Client: The target is a TonB C-terminal domain-containing protein from Myxococcia, possibly just one domain: MTPPVLVAGPPLEYTQQALDREVEGVMVVECMVAVDGTVHACRVLKSLPFMDRTVVENLEHRRYKPATLGGKSLDVQYTFTIRLKIPR
The starting antibody Fv is: VH: EVQLVESGGGLVQPGGSLRLSCAASGFTYRGYSMHWVRQAPGKGLEWVAGINTNVDETYYADSVKGRFTISADTSKNTAYLQMNSLRAEDTAVYYCARASITRPYFLDYWGQGTLVTVSS VL: DIQMTQSPSSLSASVGDRVTITCRASQFVNSKYLAWYQQKPGKAPKLLIYGASSLQSGVPSRFSGSGSGTDFTLTISSLQPEDFATYYCQQVWNYPSTFGQGTKVEIK

Structure prediction before any mutation:
């Protein structure tokens, strides 16, 4: 079984509130990666202040080469881990 | 007032190396991504590399991947472009530019550029 | 990679003319991620339009942008002598980011 592979997507954007509040840490988001390579049905498992919507939108802009099992593409529920940090 | 000042350009032989610097003033790299864009003589713009230290991400054009490395020293408010294995087609004016990370990475301020010439 | 193709490559126009420059992407580009730049000879580029249609601060209102999908347009409603420059579109939707090849505008 091969996992989804990122093909395209824009860089992650911070919200101004998250930047002003110096939000750092790890977000965990679970989404469906469809056979057409789109991302949808996202559920935030671990949140960061002011970032949930922006991160979900970023993930939903992504395009993936879908997961395969025995050469056949399939929908998979995939877990995304996103680390945010403030530069020193 | 926002300023970006590139330095480190010059004449180098094919296969050689150069390191470009982009010193920022009037803002800190916090909240911004930094980018290098080059322009060969008489030609258009080519985006080369970008760095966003807030999410530990670097990006490269295919033409430079594996040869160039972008980095930043936030304590010095300076971005760098390490250029190795230089080729004649790398000859260009190299601009540094910034983009806010709270929106798509549009290059809202640019330096004046530094010339890199790769020639035997 | 997404290729951006500008049309025309160059043009000449008189002061007061309406000028239209197009940018065509090889793949879908979300309009939020499309920009236009102006570059005058010997100078660094300057951001004019972001998000396909939003005017950057300090840019005269005679500049406007439109389009979506693969087709984007920059318009100068009444060309002025200071608009002599080369114009570039850029997509920042998919990295590596790419510019169009440029459109040189000459004023008669």
């Amino acid at each position: 079984m091969t996992p989804p592979v990122l093909v395209a997507g824009p860089p992650l954007e911070y919200t101004q509130q998250a930047l002003d509040r110096e939000v750092e840490g790890v977000m965990v988001v679970e989404c469906m990666v469809a056979v057409d390579g789109t991302v949808h049905a996202c559920r935030v498992l671990k949140s960061l202040p002011f970032m949930d919507r922006t991160v979900v939108e970023n993930l939903e802009h992504r395009r993936y080469k879908p997961a395969t099992l025995g050469g056949k593409s399939l929908d998979v529920q995939y877990t995304f881990t996103i680390r945010l940090k403030i530069p020193r | 007032e926002v300023q970006l000042v590139e330095s480190g350009g010059g004449l180098v032989q094919p296969g050689g190396s150069l390191r470009l610097s982009c010193a920022a003033s009037g803002f800190t790299y916090r909240g911004y991504s930094m980018h290098w864009v080059r322009q060969a003589p008489g030609k258009g713009l080519e985006w080369v590399a970008g760095i966003n230290t807030n999410v530990d991400e670097t990006y490269y054009a295919d033409s430079v991947k594996g040869r160039f490395t972008i980095s930043a020293d936030t304590s010095k408010n300076t971005a760098y472009l390490q250029m190795n294995s230089l080729r004649a087609e790398d000859t260009a004016v190299y601009y540094c530019a910034r983009a806010s990370i709270t929106r798509p990475y549009f290059l809202d301020y640019w330096g004046q550029g530094t010339l890199v010439t790769v020639s035997s | 990679d997404i290729q951006m193709t500008q049309s025309p490559s160059s043009l000449s126009a008189s002061v007061g003319d309406r000028v239209t420059i197009t940018c065509r992407a090889s793949q879908f580009v979300n309009s939020k991620y499309l920009a236009w730049y102006q570059q005058k000879p010997g100078k660094a580029p300057k951001l004019l339009i972001y998000g396909a249609s939003s005017l950057q601060s300090g840019v005269p209102s005679r500049f406007s942008g439109s389009g979506s999908g693969t087709d984007f347009t920059l318009t100068i409603s009444s060309l002025q002598p200071e608009d002599f420059a080369t114009y570039y579109c850029q997509q920042v939707w998919n990295y590596p980011s790419t510019f169009g090849q440029g459109t040189k505008v000459e004023i008669k």
How does it sit?

Consultant: All structures and outcomes here are computed, not measured. H: and L: mark the binder's heavy and light chains, each numbered sequentially; target residues have no prefix.

The light chain covers A8 through P11, with L:W93 also touching H61, while L:K32 and L:Y33 engage E13. In CDR-H3, H:I101 pairs backbone to backbone with Y14. In CDR-H2, H:N54 does likewise with K85, which forms a salt bridge with H:D56. In CDR-H1, H:R30 pairs with E22.

Client: In the first trial, which binds more tightly, H:T53->E or the starting design?

Consultant: The variant, by prediction, so it becomes the working design. Both side chains rest against P87 from CDR-H2, and the salt bridge between L:K32 and E13 disappears. These contacts don't explain the gain.

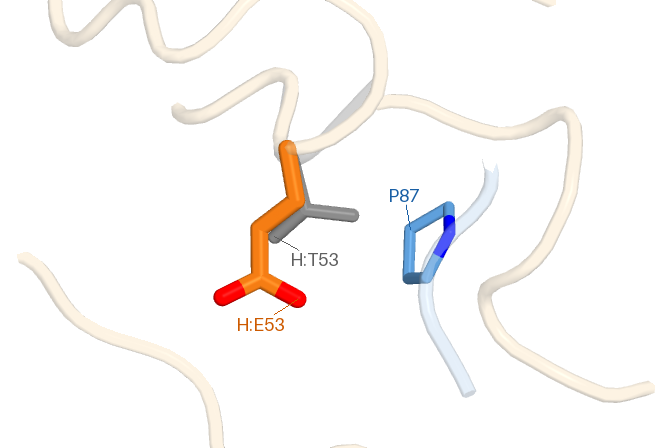
H:T53->E beside P87, with the old side chain gray, the new one orange and target residues blue. The close-ups each come from a single predicted structure, whose polar contacts are dashed; the text follows the consensus of the predictions, so the two can differ.

Client: How does H:P104->H stack up against the working design?

Consultant: Roughly level in predicted binding, so proline stays. Histidine keeps this CDR-H3 position against E13 and adds hydrogen bonding to it. Light-chain packing on A8 and P10 diminishes, perhaps offsetting that.

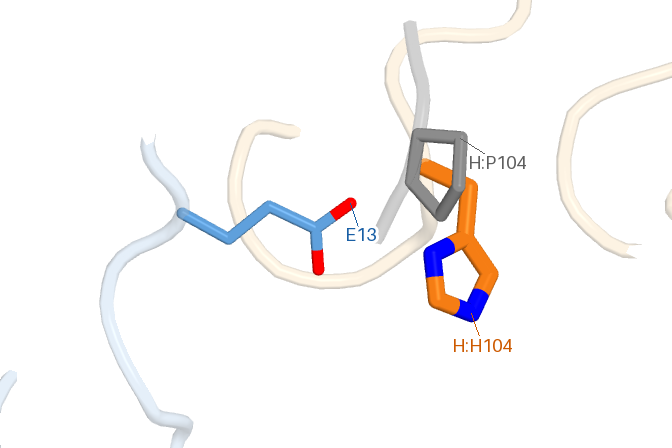
H:P104->H beside E13.

Client: Can H:I101->V out-bind the working design?

Consultant: No, it is predicted to fall short. Valine keeps the backbone bond to Y14 but, being a carbon smaller, stops packing against it. That may be the cost, along with the loss of H:D56's salt bridge to K85.

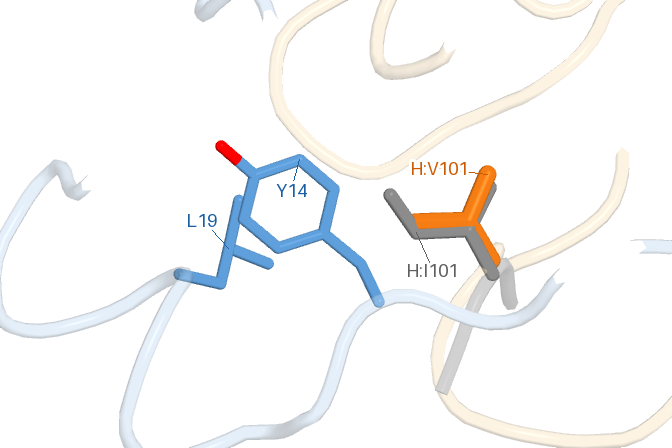
H:I101->V with Y14 and L19.

Client: Which holds the target more tightly, H:D56->N or the working design?

Consultant: The working design, by a large predicted margin. Aspartate lies against K85 and pairs with its charge, whereas neutral asparagine finds no lasting contact. Their similar sizes suggest that the charge matters.

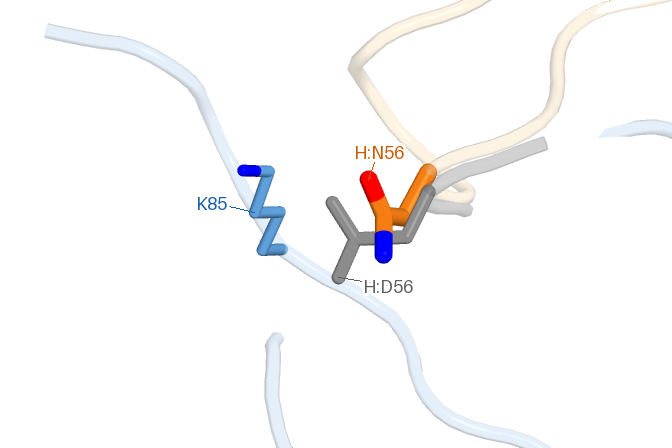
H:D56->N beside K85.

Client: Where does H:T102->R stand on binding?

Consultant: Far behind, as modelled. Threonine in CDR-H3 sits against Y14 and Q16, while the arginine variant cannot be placed reliably. A long, charged side chain may not fit there.

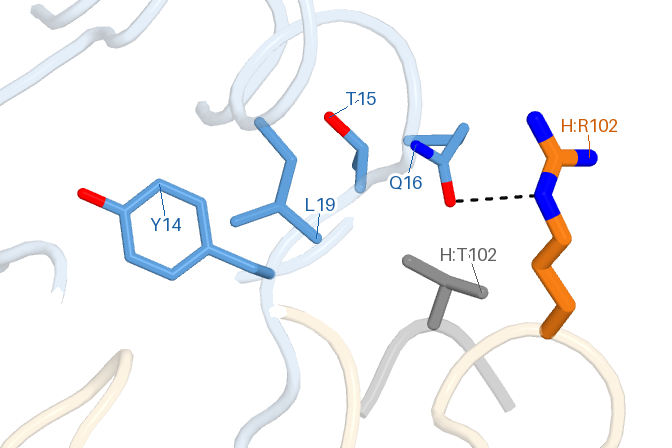
H:T102->R with Y14, T15, Q16 and L19.

Client: Can H:V55->W beat the working design?

Consultant: No, its predicted binding is far weaker. Valine in CDR-H2 touches L12; with tryptophan, no dependable binding arrangement emerges. Crowding by the large ring is a plausible cause.

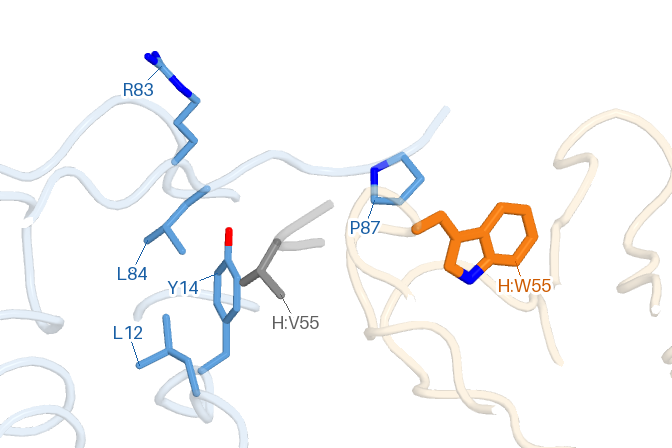
H:V55->W laid onto the earlier design's pose, with L12, Y14, R83, L84 and P87.

Client: Compare H:Y105->I with the working design: which binds more tightly?

Consultant: The working design is expected to. Either residue reaches P11 from CDR-H3, but with isoleucine, H:Y59 leaves P11 and framework residue H:T74 loses its hydrogen bond to R88's backbone. Aromatic faces stack well on proline, which may favor tyrosine.

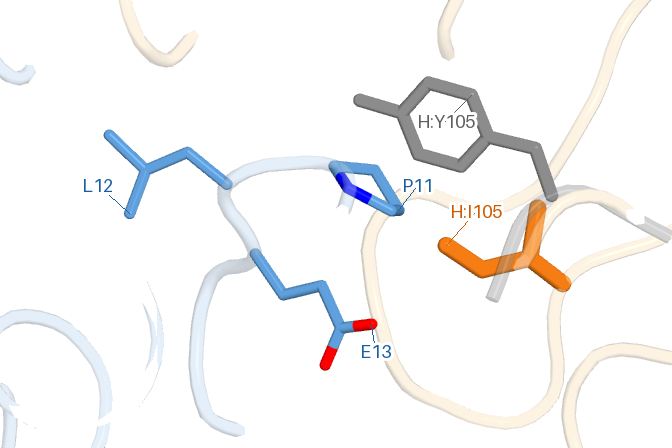
H:Y105->I with P11, L12 and E13.

Client: How does L:Y33->L fare?

Consultant: It falls far behind in the prediction. This CDR-L1 tyrosine lies on P10 and hydrogen-bonds to E13. Leucine has neither ring nor hydroxyl, which may be why, though the variant's placement is too uncertain to read contacts from.

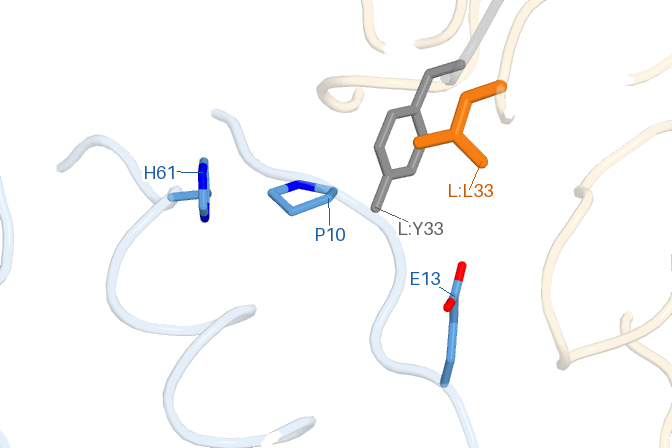
L:Y33->L with P10, E13 and H61.

Client: Can L:Y33->W out-bind the working design?

Consultant: No, its computed binding is weaker. Tryptophan still covers P10 but drops the hydrogen bond to E13. L:K32 regains its salt bridge to E13, apparently without making up for the tyrosine.

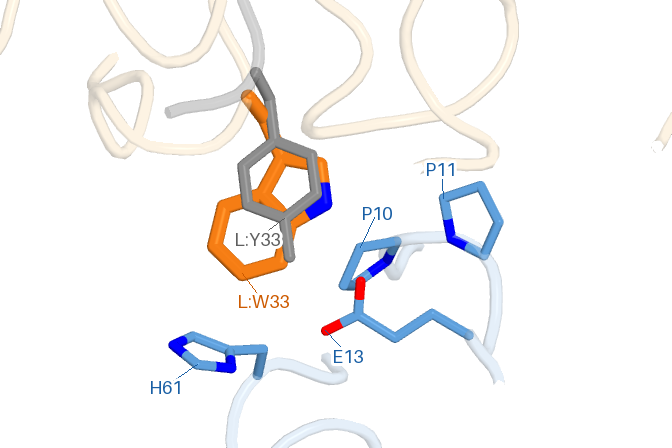
L:Y33->W with P10, P11, E13 and H61.

Client: Between H:P104->R and the working design, which is tighter?

Consultant: The working design, by prediction. Arginine keeps proline's contact with E13 and adds a salt bridge and a backbone hydrogen bond. However, L:Y33 loses its bond to E13 and H:T102 leaves Q16, so arginine may gain at its neighbors' expense.

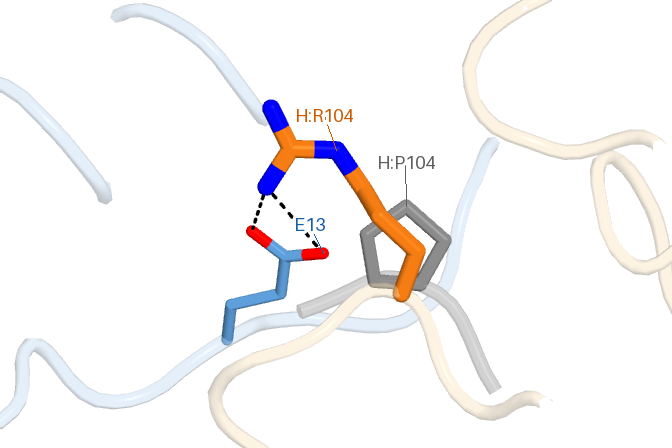
H:P104->R beside E13.

Client: How does H:P104->L stack up?

Consultant: Behind the working design in modelled binding. Leucine only grazes E13, where proline sits snugly, and packing elsewhere on E22 and P11 diminishes. Proline's rigidity may help shape the loop, although histidine's tie suggests it isn't essential.

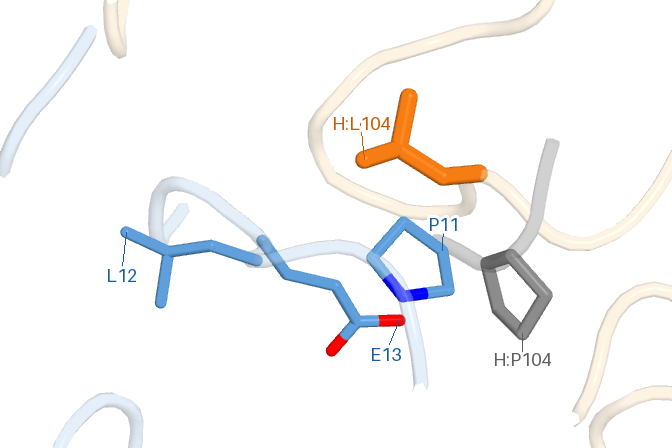
H:P104->L with P11, L12 and E13.

Client: Can L:K32->Y bind better than the working design?

Consultant: No, it is predicted to fall far short. Neither the working design's lysine nor the tyrosine holds a stable target contact from this CDR-L1 position. Elsewhere, H:E57 gains a salt bridge to R62, while H:D56 stops packing on K85 and H:Y59 on P11. These scattered shifts don't clearly explain so large a drop.

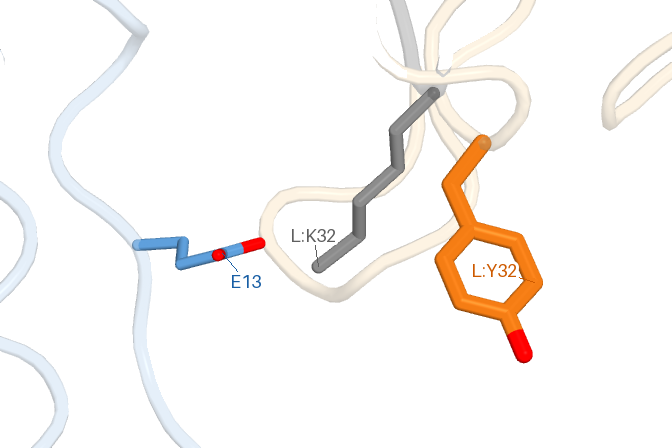
L:K32->Y beside E13.

Client: Which binds more tightly, H:G31->N or the working design?

Consultant: The variant is predicted to, and the swap joins H:T53->E in the working design. Glycine in CDR-H1 hardly reaches L19. Asparagine supplies a side chain to lean on it, and H:I101 now meets L19 too. Better covering of this helix leucine probably accounts for the gain.

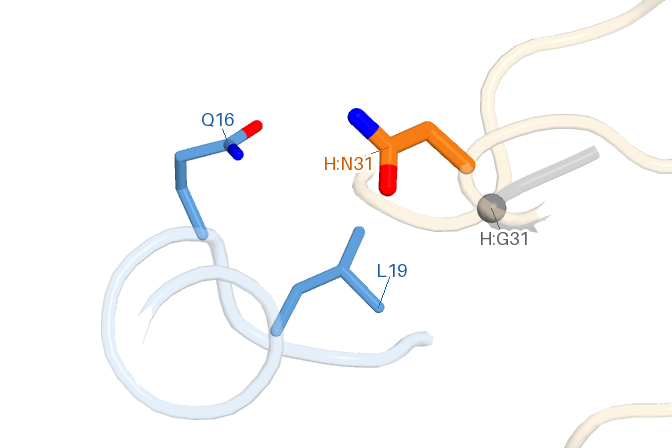
H:G31->N with Q16 and L19.

Client: How does H:Y59->H compare with this working design?

Consultant: About even in the prediction, so tyrosine stays. The smaller ring gives up this CDR-H2 contact with P11, while H:V55 picks up L84. The tyrosine's contact seems dispensable, or at least replaceable.

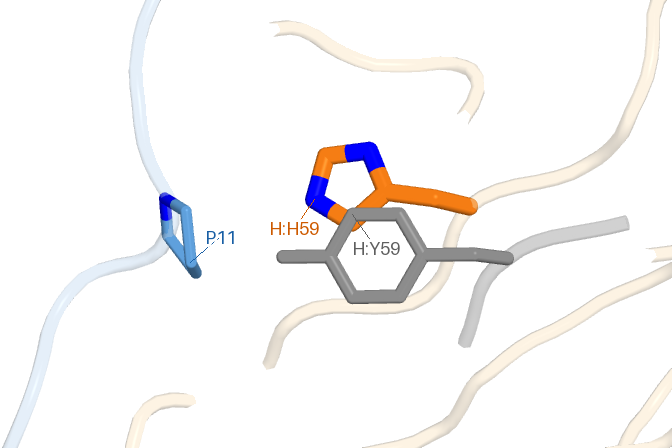
H:Y59->H beside P11.

Client: Can H:N54->H out-bind the working design?

Consultant: No, it is a predicted tie, and asparagine remains. Histidine preserves the packing on Y14 and P87 and the backbone pairing with K85. It trades a side-chain hydrogen bond to K85's backbone for contact with I86, apparently an even exchange.

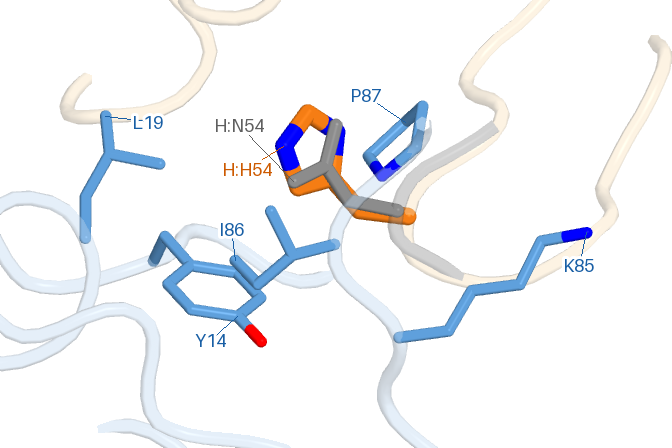
H:N54->H with Y14, L19, K85, I86 and P87.

Client: With H:N31 now present, which is tighter, L:Y33->W or the working design?

Consultant: The working design, by a wide computed margin. Tryptophan touches P10, P11 and E13 but again lacks tyrosine's hydrogen bond to E13, and H:Y59 comes off P11. Broader packing seems a poor substitute for that bond.

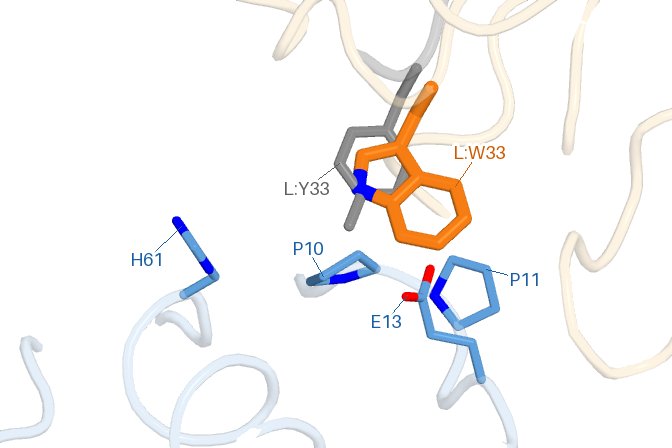
L:Y33->W with P10, P11, E13 and H61.

Client: And how does H:I101->V stack up alongside H:N31?

Consultant: Ahead in predicted binding, so it is kept. Valine again stops packing on Y14 and retains the backbone bond, but here it also holds contact with L19. Only H:G31->N separates this trial from the earlier valine trial, so the asparagine may let a smaller residue settle against L19.

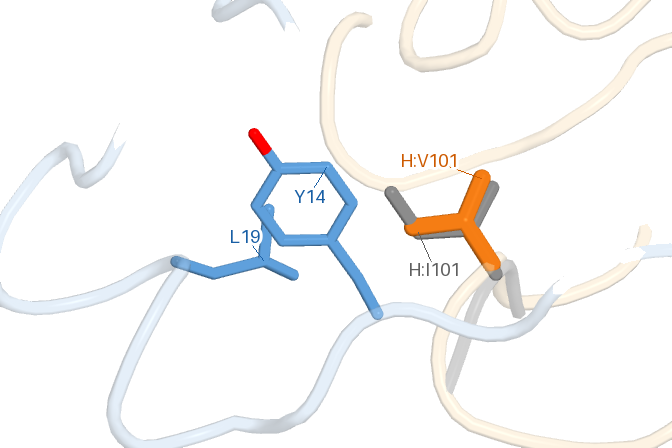
H:I101->V with Y14 and L19.

Client: Which design comes out best overall?

Consultant: The one carrying H:T53->E, H:G31->N and H:I101->V. It is predicted to bind far better than the start, with a confidently modelled interface. Its sequence is: VH: EVQLVESGGGLVQPGGSLRLSCAASGFTYRNYSMHWVRQAPGKGLEWVAGINENVDETYYADSVKGRFTISADTSKNTAYLQMNSLRAEDTAVYYCARASVTRPYFLDYWGQGTLVTVSS VL: DIQMTQSPSSLSASVGDRVTITCRASQFVNSKYLAWYQQKPGKAPKLLIYGASSLQSGVPSRFSGSGSGTDFTLTISSLQPEDFATYYCQQVWNYPSTFGQGTKVEIK

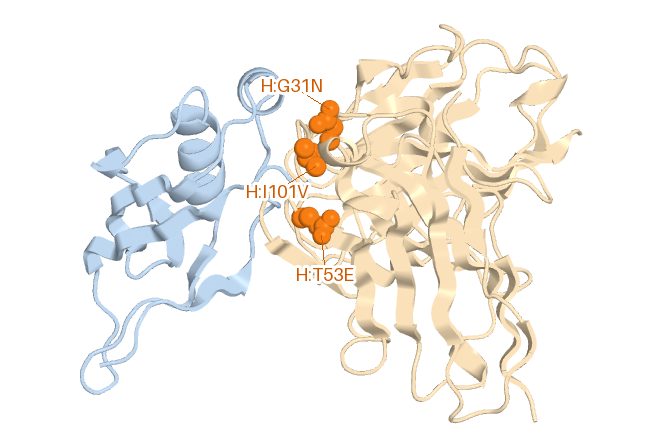
The final complex, with the target pale blue, the binder pale orange and side chains that differ from the start as orange spheres.

Client: What does this target want from a binder?

Consultant: The predictions favor aromatic rings against P10 and P11: tyrosine at H:105, and especially at L:33, where it also hydrogen-bonds to E13. L:W93 and L:Y95 share that surface, and H:R30 pairs with E22, though no swap tests them.

Backbone pairing anchors H:101 to Y14 and H:54 to K85, with asparagine or histidine serving at H:54. Around L19, the favored combination is asparagine at H:31, valine at H:101 and threonine at H:102; with glycine at H:31, isoleucine does better than valine. Acidic residues are preferred at H:53 and H:56, although the contacts don't explain the former and the latter shows no steady contact in the final complex.

The predictions argue against bulky replacements such as tryptophan at H:55 or arginine at H:102, against tyrosine for L:K32, and against leucine or tryptophan for L:Y33. At H:104 they favor proline or histidine over leucine or arginine, even though arginine adds a salt bridge.